Q: The target is [ribosomal protein bS18]-alanine N-acetyltransferase from Gammaproteobacteria, with this sequence: MSKTITIQPLLASHISQLDELYPPAQSPTLDFLSRVLNKPTGRSWCIVESEQVIGVAWFSVVGTEAEIIDIRVSANHRRRGYGHRLLHDSVSVLSSHGIQTVFLEVRCTNTAAISLYEKLGFAAIARREDYYEASAGLEDALVMRRQS

The starting design is a 94-residue minibinder: MKKTLTLELEILGKEVKLENATPEEIEEAFKKAFPNLQNVLVDPDRVTITIYLAEKDENGKPRKLTIKLVKGKIQVYDGVDVKAKVVKFEAELE

Here is the predicted structure of the unmutated complex.
Amino acid sequence: MSKTITIQPLLASHISQLDELYPPAQSPTLDFLSRVLNKPTGRSWCIVESEQVIGVAWFSVVGTEAEIIDIRVSANHRRRGYGHRLLHDSVSVLSSHGIQTVFLEVRCTNTAAISLYEKLGFAAIARREDYYEASAGLEDALVMRRQS
Amino acid sequence: MKKTLTLELEILGKEVKLENATPEEIEEAFKKAFPNLQNVLVDPDRVTITIYLAEKDENGKPRKLTIKLVKGKIQVYDGVDVKAKVVKFEAELE
């Protein structure tokens, strides 16, 4: 049987599946992301393969703006376009609900993520110096924006 | 593990001083200091507080301010003309 891929709102029934995607030692933690979602400003979508959650995108919405708080796809499901599909569909839903602008922050050395965001219409608009810890000191963040 | 933050700072003339505070206690303190806050996100694991102010930027959008501790350095981002004075900003693992 062919594997079924869907993108849908993150539901309570999905939460038990997220521990493998969000191990305790990694940031952002599931505890933080759950607090983001539980606010009236919180939105989240997941990508599901054959009833298994394989990726989640988390957003915070204020006015007509959204910020990507985190997006993660299972390591075993990388290189299959699932990150692109998850983000594309999530942002499309936000746009249909009146969101005009989506922002994100990303490590300046994360060229794979930056490339994905550029394909989705994001462009770098600012740089935040020494925003992230890195093994050799500090690392800048790029601030990227997508307008509807 | 549950993390708490200790902070002493002044933003836009408002003082926030908390010791070993939970994310919820920090949110309450910021809502008290800025009654018209649009949102506040507290990430104790990354030692980061992001607030969305009622003040608007030049494009009419809510102004965002991010306060972050990165390798012992306190960083304040966004908001030309937003003054922030940070005396203490630490995370504790308990």
């Amino acid at each position: 049987m062919s594997k079924t891929i869907t993108i849908q709102p993150l539901l309570a029934s999905h939460i038990s599946q997220l521990d493998e995607l969000y191990p305790p030692a990694q940031s952002p933690t599931l505890d933080f992301l759950s607090r983001v979602l539980n606010k009236p400003t919180g939105r989240s979508w997941c990508i599901v393969e054959s009833e298994q959650v394989i990726g989640v995108a988390w957003f915070s919405v204020v006015g007509t703006e959204a910020e990507i708080i985190d997006i993660r796809v299972s390591a075993n499901h990388r290189r299959r376009g699932y990150g692109h599909r998850l983000l594309h569909d999530s942002v499309s839903v936000l746009s249909s609900h009146g969101i005009q602008t989506v922002f994100l922050e990303v490590r300046c050395t994360n060229t794979a993520a930056i490339s994905l965001y550029e394909k989705l219409g994001f462009a770098a608009i600012a740089r935040r110096e020494d925003y992230y810890e890195a093994s050799a000191g500090l690392e800048d963040a790029l601030v990227m924006r997508r307008q509807s | 593990m549950k993390k708490t933050l200790t902070l002493e700072l002044e933003i836009l003339g408002k003082e926030v001083k908390l010791e070993n505070a939970t994310p919820e206690e920090i949110e309450e303190a910021f809502k008290k200091a800025f009654p018209n806050l649009q949102n506040v996100l507290v990430d104790p694991d990354r030692v980061t507080i992001t607030i969305y102010l009622a003040e608007k930027d030049e494009n009419g959008k809510p102004r965002k301010l991010t306060i972050k501790l990165v390798k012992g350095k306190i960083q304040v981002y966004d908001g030309v003309d937003v003054k922030a004075k940070v005396v203490k900003f630490e995370a504790e693992l308990e």

Where do they meet?

A: Every structure and outcome here is computed, and none is measured. The binder's third strand runs along the target's helical Phe32 and Arg35 and neighbouring Lys39. Its fifth and sixth strands face the target's acidic Glu67 and Glu105 and the stretch from Arg128 to Leu138.

Q: Do the binder swaps Arg46Glu/Thr48Ser/Lys61Arg give the target a stronger partner?

A: No, a roughly equivalent one is predicted, so the start remains the running best. Binder residue 61, formerly against the target's Glu65, now forms salt bridges with its Glu67 and Glu105. Glu46 hydrogen-bonds to target Ser27 but leaves Pro28, and residue 48 makes no lasting contact either way. Gains and losses may cancel.

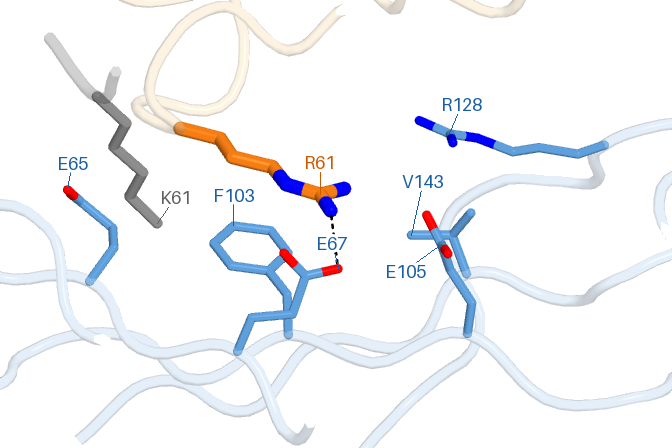
Lys61Arg near target Glu65, Glu67 and Glu105, with the old binder laid onto the new pose, the old side chain gray, the new orange and target residues blue. Dashes in these pictures mark polar contacts in a single prediction; the text counts only contacts that most of the models share.

Q: Is Lys64Met/Lys71Arg/Tyr77Asn likely to make the binder stickier?

A: No, it is predicted to be far less sticky. Neutral Met64 cannot keep the lysine's salt bridges to target Glu67 and Glu105. Arg71 touches target Leu138 but loses the hydrogen bonds to the loop around Glu133, and Asn77 gives up the ring's contact with target Tyr131. Any of these could contribute.

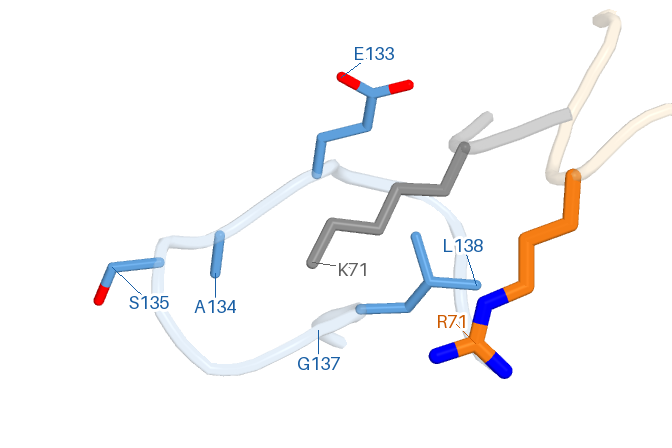
Lys71Arg beside target Glu133, Gly137 and Leu138.

Q: Describe the change in predicted affinity from Leu41Lys/Asp43His/Lys71Tyr/Gln75Glu.

A: It falls steeply, and no reliable bound arrangement emerges. In the running best, binder Leu41 lies against target Lys39, so a lysine there might be repelled. Asp43 meets target Phe32, Lys71 holds the target's Glu133 loop, and Gln75 grazes its Glu129 and Asp130. The swaps' effects cannot be separated.

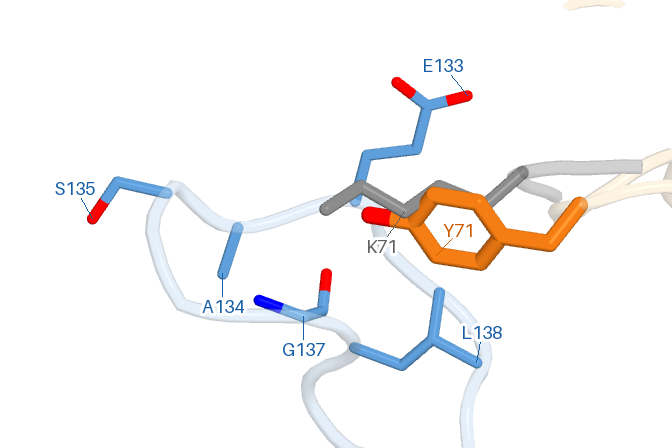
Lys71Tyr laid onto the earlier pose, near target Glu133 and Leu138.

Q: How does Asn39Ile/Leu41Glu/Tyr77Arg affect the bound state?

A: It is predicted to be greatly destabilised, with no trustworthy placement. Isoleucine cannot make binder Asn39's side-chain hydrogen bonds at target Thr41 and Ser60, and Arg77 would bring positive charge near target Arg128. Binder position 41 again takes a charge, this time negative.

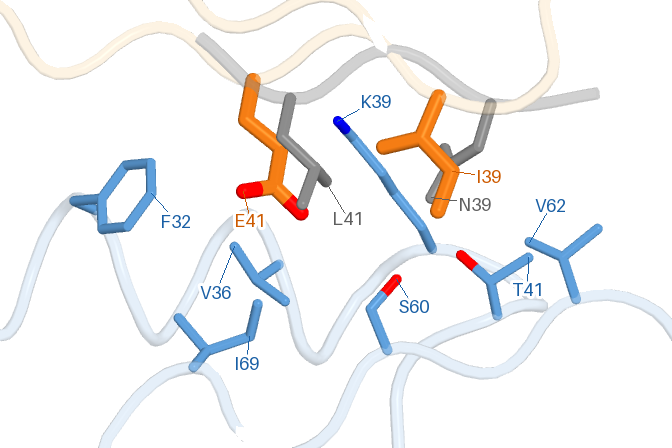
Asn39Ile/Leu41Glu with target Phe32, Lys39, Thr41 and Ser60.

Q: Is binding diminished in the Asn39Asp/Pro44Ala/Tyr77Val variant?

A: Yes, predicted binding is diminished. Asp39 gains a salt bridge with target Lys39 but loses the hydrogen bond to Ser60. Ala44 drops a faint contact with target Arg35. Val77 still touches target Arg128 and Tyr131, without the tyrosine's bond to the Glu129 backbone. The added charge pairing apparently cannot compensate.

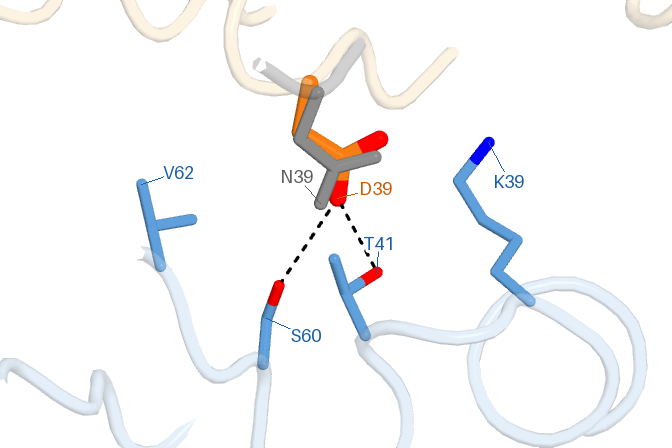
Asn39Asp with target Lys39, Thr41 and Ser60.

Q: Would Leu41Lys/Tyr52Leu/Tyr77Phe make a stronger partner than the running best?

A: No, a much weaker one is predicted, and its position is uncertain. Leu52 and Phe77 lack the hydroxyls of tyrosines that bond to target Glu67 and the Glu129 backbone, respectively. Each design with a charge at binder position 41 has failed to settle, which casts suspicion there without proving it.

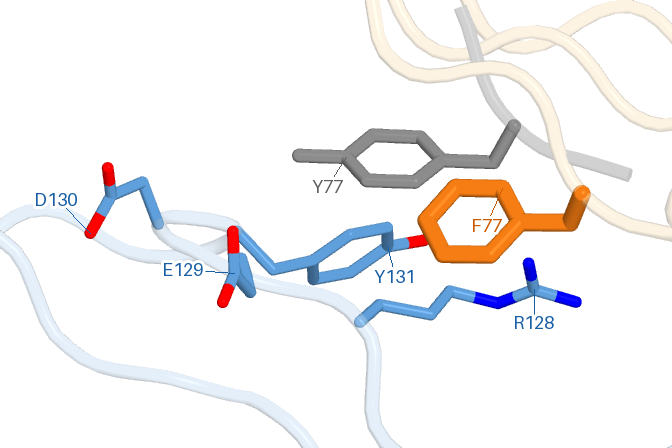
Tyr77Phe laid onto the earlier pose, beside target Arg128 and Tyr131.

Q: Should Thr48Glu/Lys61Arg/Pro62Leu make the binder stickier?

A: Yes, it is predicted to be stickier and becomes the running best. Arg61 again reaches target Glu67 and Glu105 and rests against Phe103. Leu62 keeps the proline's contact with target Val62 and adds a backbone hydrogen bond to Glu65, plausibly because leucine has the amide hydrogen that proline lacks. Glu48 makes no steady contact. Arg61 brought no net gain with different companions, so these may matter.

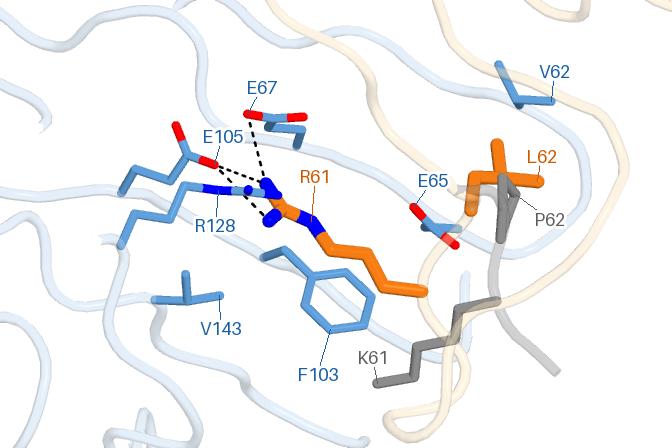
Lys61Arg/Pro62Leu near target Val62, Glu65, Glu67 and Glu105, with the old binder laid onto the new pose.

Q: What happens to predicted affinity when Glu19Lys/Val40Ile/Leu65Ile/Tyr77Phe is added?

A: It rises, and these swaps join the running best. Phe77 stays against target Asp130 and Tyr131, while a backbone hydrogen bond to Arg128 replaces the tyrosine's bond to Asp130. Ile40 keeps its backbone bond to target Lys39, Ile65 newly brushes target Arg128, and residue 19 stays off the interface. These small changes don't single out a cause, but the hydroxyl at binder position 77 looks dispensable.

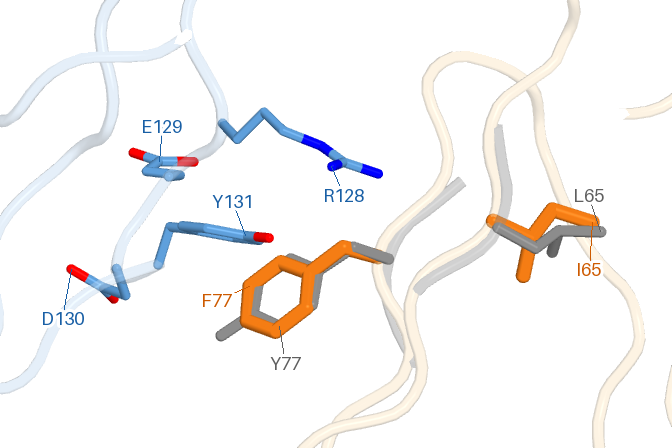
Tyr77Phe/Leu65Ile with target Arg128, Asp130 and Tyr131.

Q: What is the impact of Leu41Ile/Leu62Ala/Ile65Leu/Lys68Asp on the bound state?

A: It is strongly destabilised in the prediction, with no dependable pose. In the running best, binder Leu41 nestles against target Phe32 and Val36, where isoleucine's branching may fit poorly. Ala62 offers target Val62 less surface, and Leu65 restores the starting residue. Asp68 reverses the charge of a lysine that bonds to the target's Tyr131 backbone.

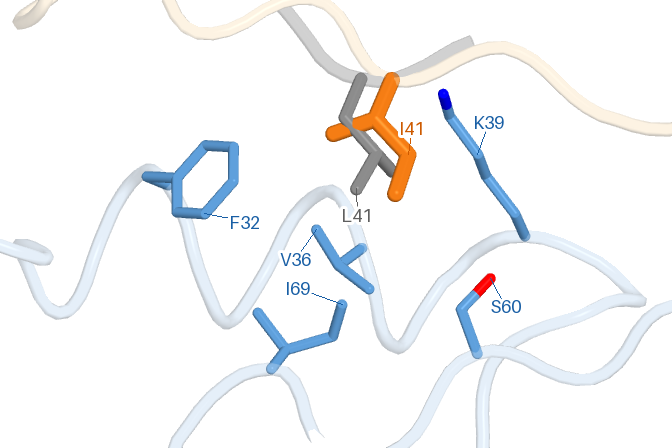
Leu41Ile with target Phe32 and Val36.

Q: Does Leu41Trp/Pro44Gly/Asp78Leu diminish binding?

A: Yes, sharply, according to the prediction. Trp41 keeps target Phe32 and Val36 and also reaches Lys39, Ser60 and Ile69, but binder Tyr52 loses its packing against target Glu67. Gly44 still skims target Arg35, while Leu78 loses a glancing contact with target Arg128. Crowding by tryptophan or a looser glycine loop might be responsible; the contacts alone don't say.

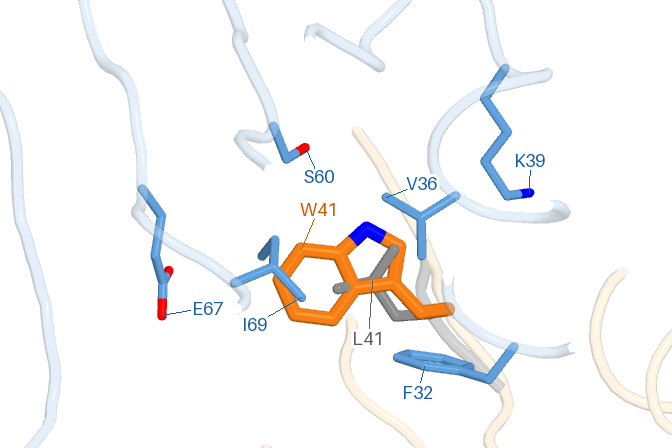
Leu41Trp among target Phe32, Val36, Lys39, Ser60 and Ile69.

Q: Does Gln38Asn/Asp45Asn/Lys68Arg give the target a stronger partner?

A: No, a weaker one is expected. Asn38 and Asn45 preserve the contacts with target Val62 and Thr29, respectively, and Arg68 adds a hydrogen bond to target Tyr131. Elsewhere, binder Asn39 and Thr66 lose their bonds to target Thr41 and Arg128, which may outweigh the gains.

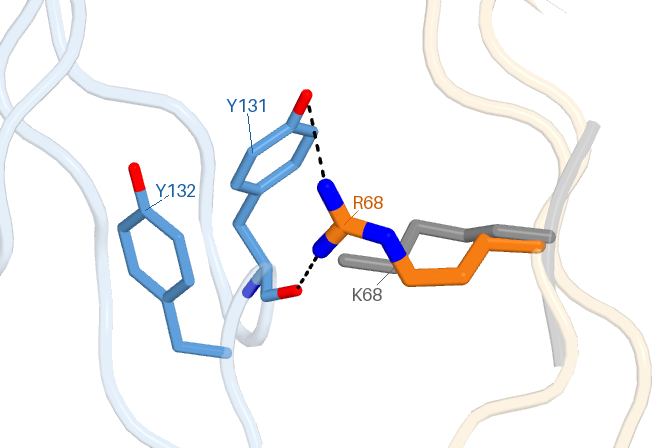
Lys68Arg beside target Tyr131 and Tyr132.

Q: Is Asp43Glu/Arg61Lys/Phe77Leu likely to make the binder stickier?

A: No, the prediction is much less sticky. Lys61 keeps the salt bridge to target Glu67 but not Glu105, and Leu77 keeps target Tyr131 but leaves Arg128 and Asp130. The longer Glu43 bonds to the target's Thr29 backbone, while binder Asp45 loses its hold on that residue. Modest chemical changes seem to add up.

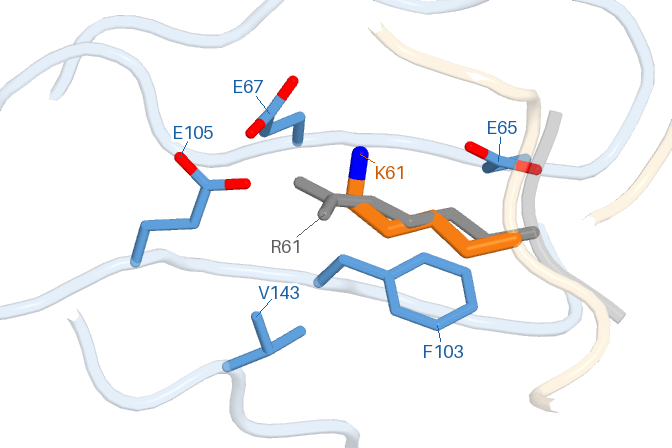
Arg61Lys with target Glu67, Phe103 and Glu105.

Q: Describe how predicted affinity responds to Asp45Ser/Arg46Met/Thr66Tyr.

A: It drops a long way. Ser45 and Met46 let go of target Thr29 and Ser27. Tyr66 trades the threonine's hydrogen bond to target Arg128 for one to Glu105, and binder residues 39 and 40 lose bonds to target Thr41 and Lys39. The released loop or the bulkier ring may unsettle the fit.

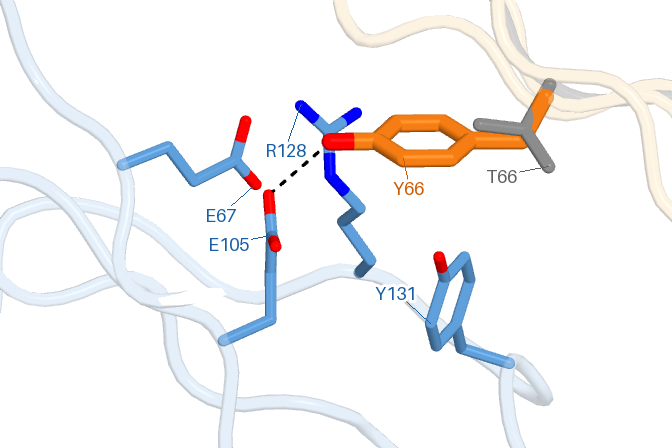
Thr66Tyr with target Glu105, Arg128 and Tyr131.

Q: How would you characterise the bound state with Arg46Glu/Lys64Ile/Phe77Asn?

A: It is predicted to be heavily destabilised, and the binder shifts. Ile64 sits against target Val62 and Glu65, without the salt bridges to Glu67 and Glu105. Asn77 has no lasting contact, while Glu46 again bonds to target Ser27. The earlier design that removed both binder Lys64 and the ring at 77 also fared far worse, suggesting that at least one matters.

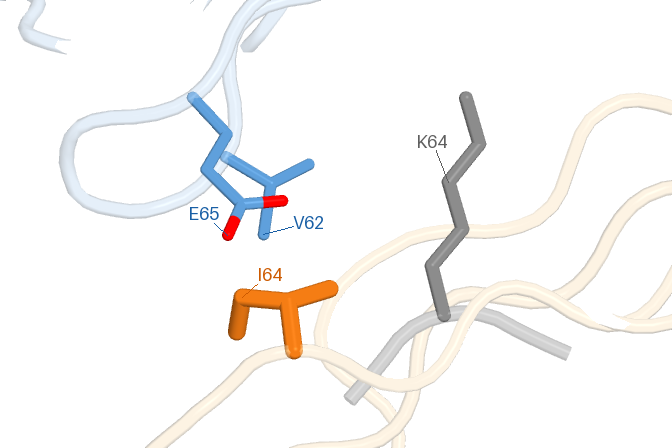
Lys64Ile near target Val62 and Glu65, with the old binder laid onto the new pose.

Q: Is binding reduced by Pro23Tyr/Glu27Asp/Arg46Tyr/Tyr52Phe?

A: Yes, it is predicted to be reduced. Tyr23 adds a hydrogen bond to target Arg35, Asp27 keeps the salt bridge to target Lys39, and Tyr46 bonds to the target backbone from Ala25 to Ser27. However, Phe52 cannot hydrogen-bond to target Glu67, and binder Val42 and Asp45 lose bonds to target Arg35 and Thr29. The new bonds may come at the expense of better ones.

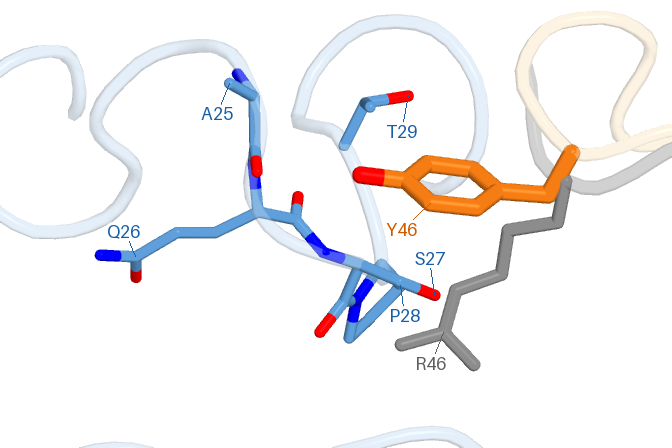
Arg46Tyr along target Ala25, Gln26 and Ser27.

Q: Does Ile40Val/Arg61Lys/Leu62Pro make a stronger partner?

A: No, restoring these starting residues gives a weaker predicted partner. Val40 keeps the backbone bond to target Lys39. Lys61 touches target Phe103 and Val143 but loses the arginine's salt bridges, and Pro62 loses target Val62 and the backbone bond to Glu65. This supports a role for binder Arg61 and Leu62 without separating them.

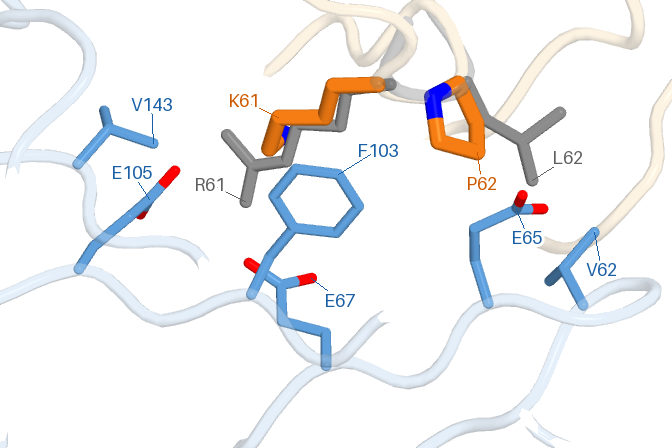
Arg61Lys/Leu62Pro with target Val62, Glu65, Glu67 and Glu105.

Q: Which design is best overall?

A: The one carrying Glu19Lys/Val40Ile/Thr48Glu/Lys61Arg/Pro62Leu/Leu65Ile/Tyr77Phe. It is predicted to bind far better than the start, with a confidently modelled interface.

Its sequence is: MKKTLTLELEILGKEVKLKNATPEEIEEAFKKAFPNLQNILVDPDRVEITIYLAEKDENGRLRKITIKLVKGKIQVFDGVDVKAKVVKFEAELE

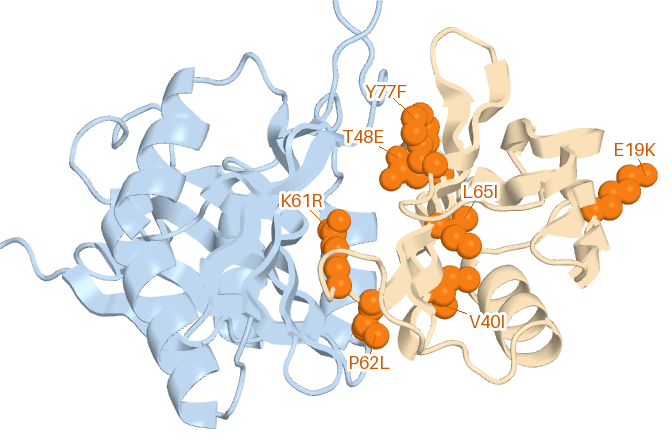
The whole final complex, with the target pale blue, the binder pale orange and side chains that differ from the start as orange spheres.

Q: What does this target want from a binder?

A: The predictions favor positive side chains, binder Arg61 and Lys64, facing target Glu67 and Glu105, with Tyr52 donating a hydrogen bond to Glu67. They favor binder Leu62 beside target Val62 and Glu65, Leu41 against target Phe32 and Val36, and an aromatic ring at 77 against target Tyr131.

Polar binder residues complete the favored interface: Asn39 at target Thr41 and Ser60, Asp45 at Thr29, Thr66 at Arg128, Lys68 at Tyr131 and Lys71 at the Glu133 loop. The backbone of binder residues 40 and 42 bonds to target Lys39 and Arg35.

The predictions discourage charge or extra bulk at binder position 41, a neutral residue at 64, losing the ring at 77, and adding contacts that displace existing hydrogen bonds. Because every swap came with others, these preferences remain inferences.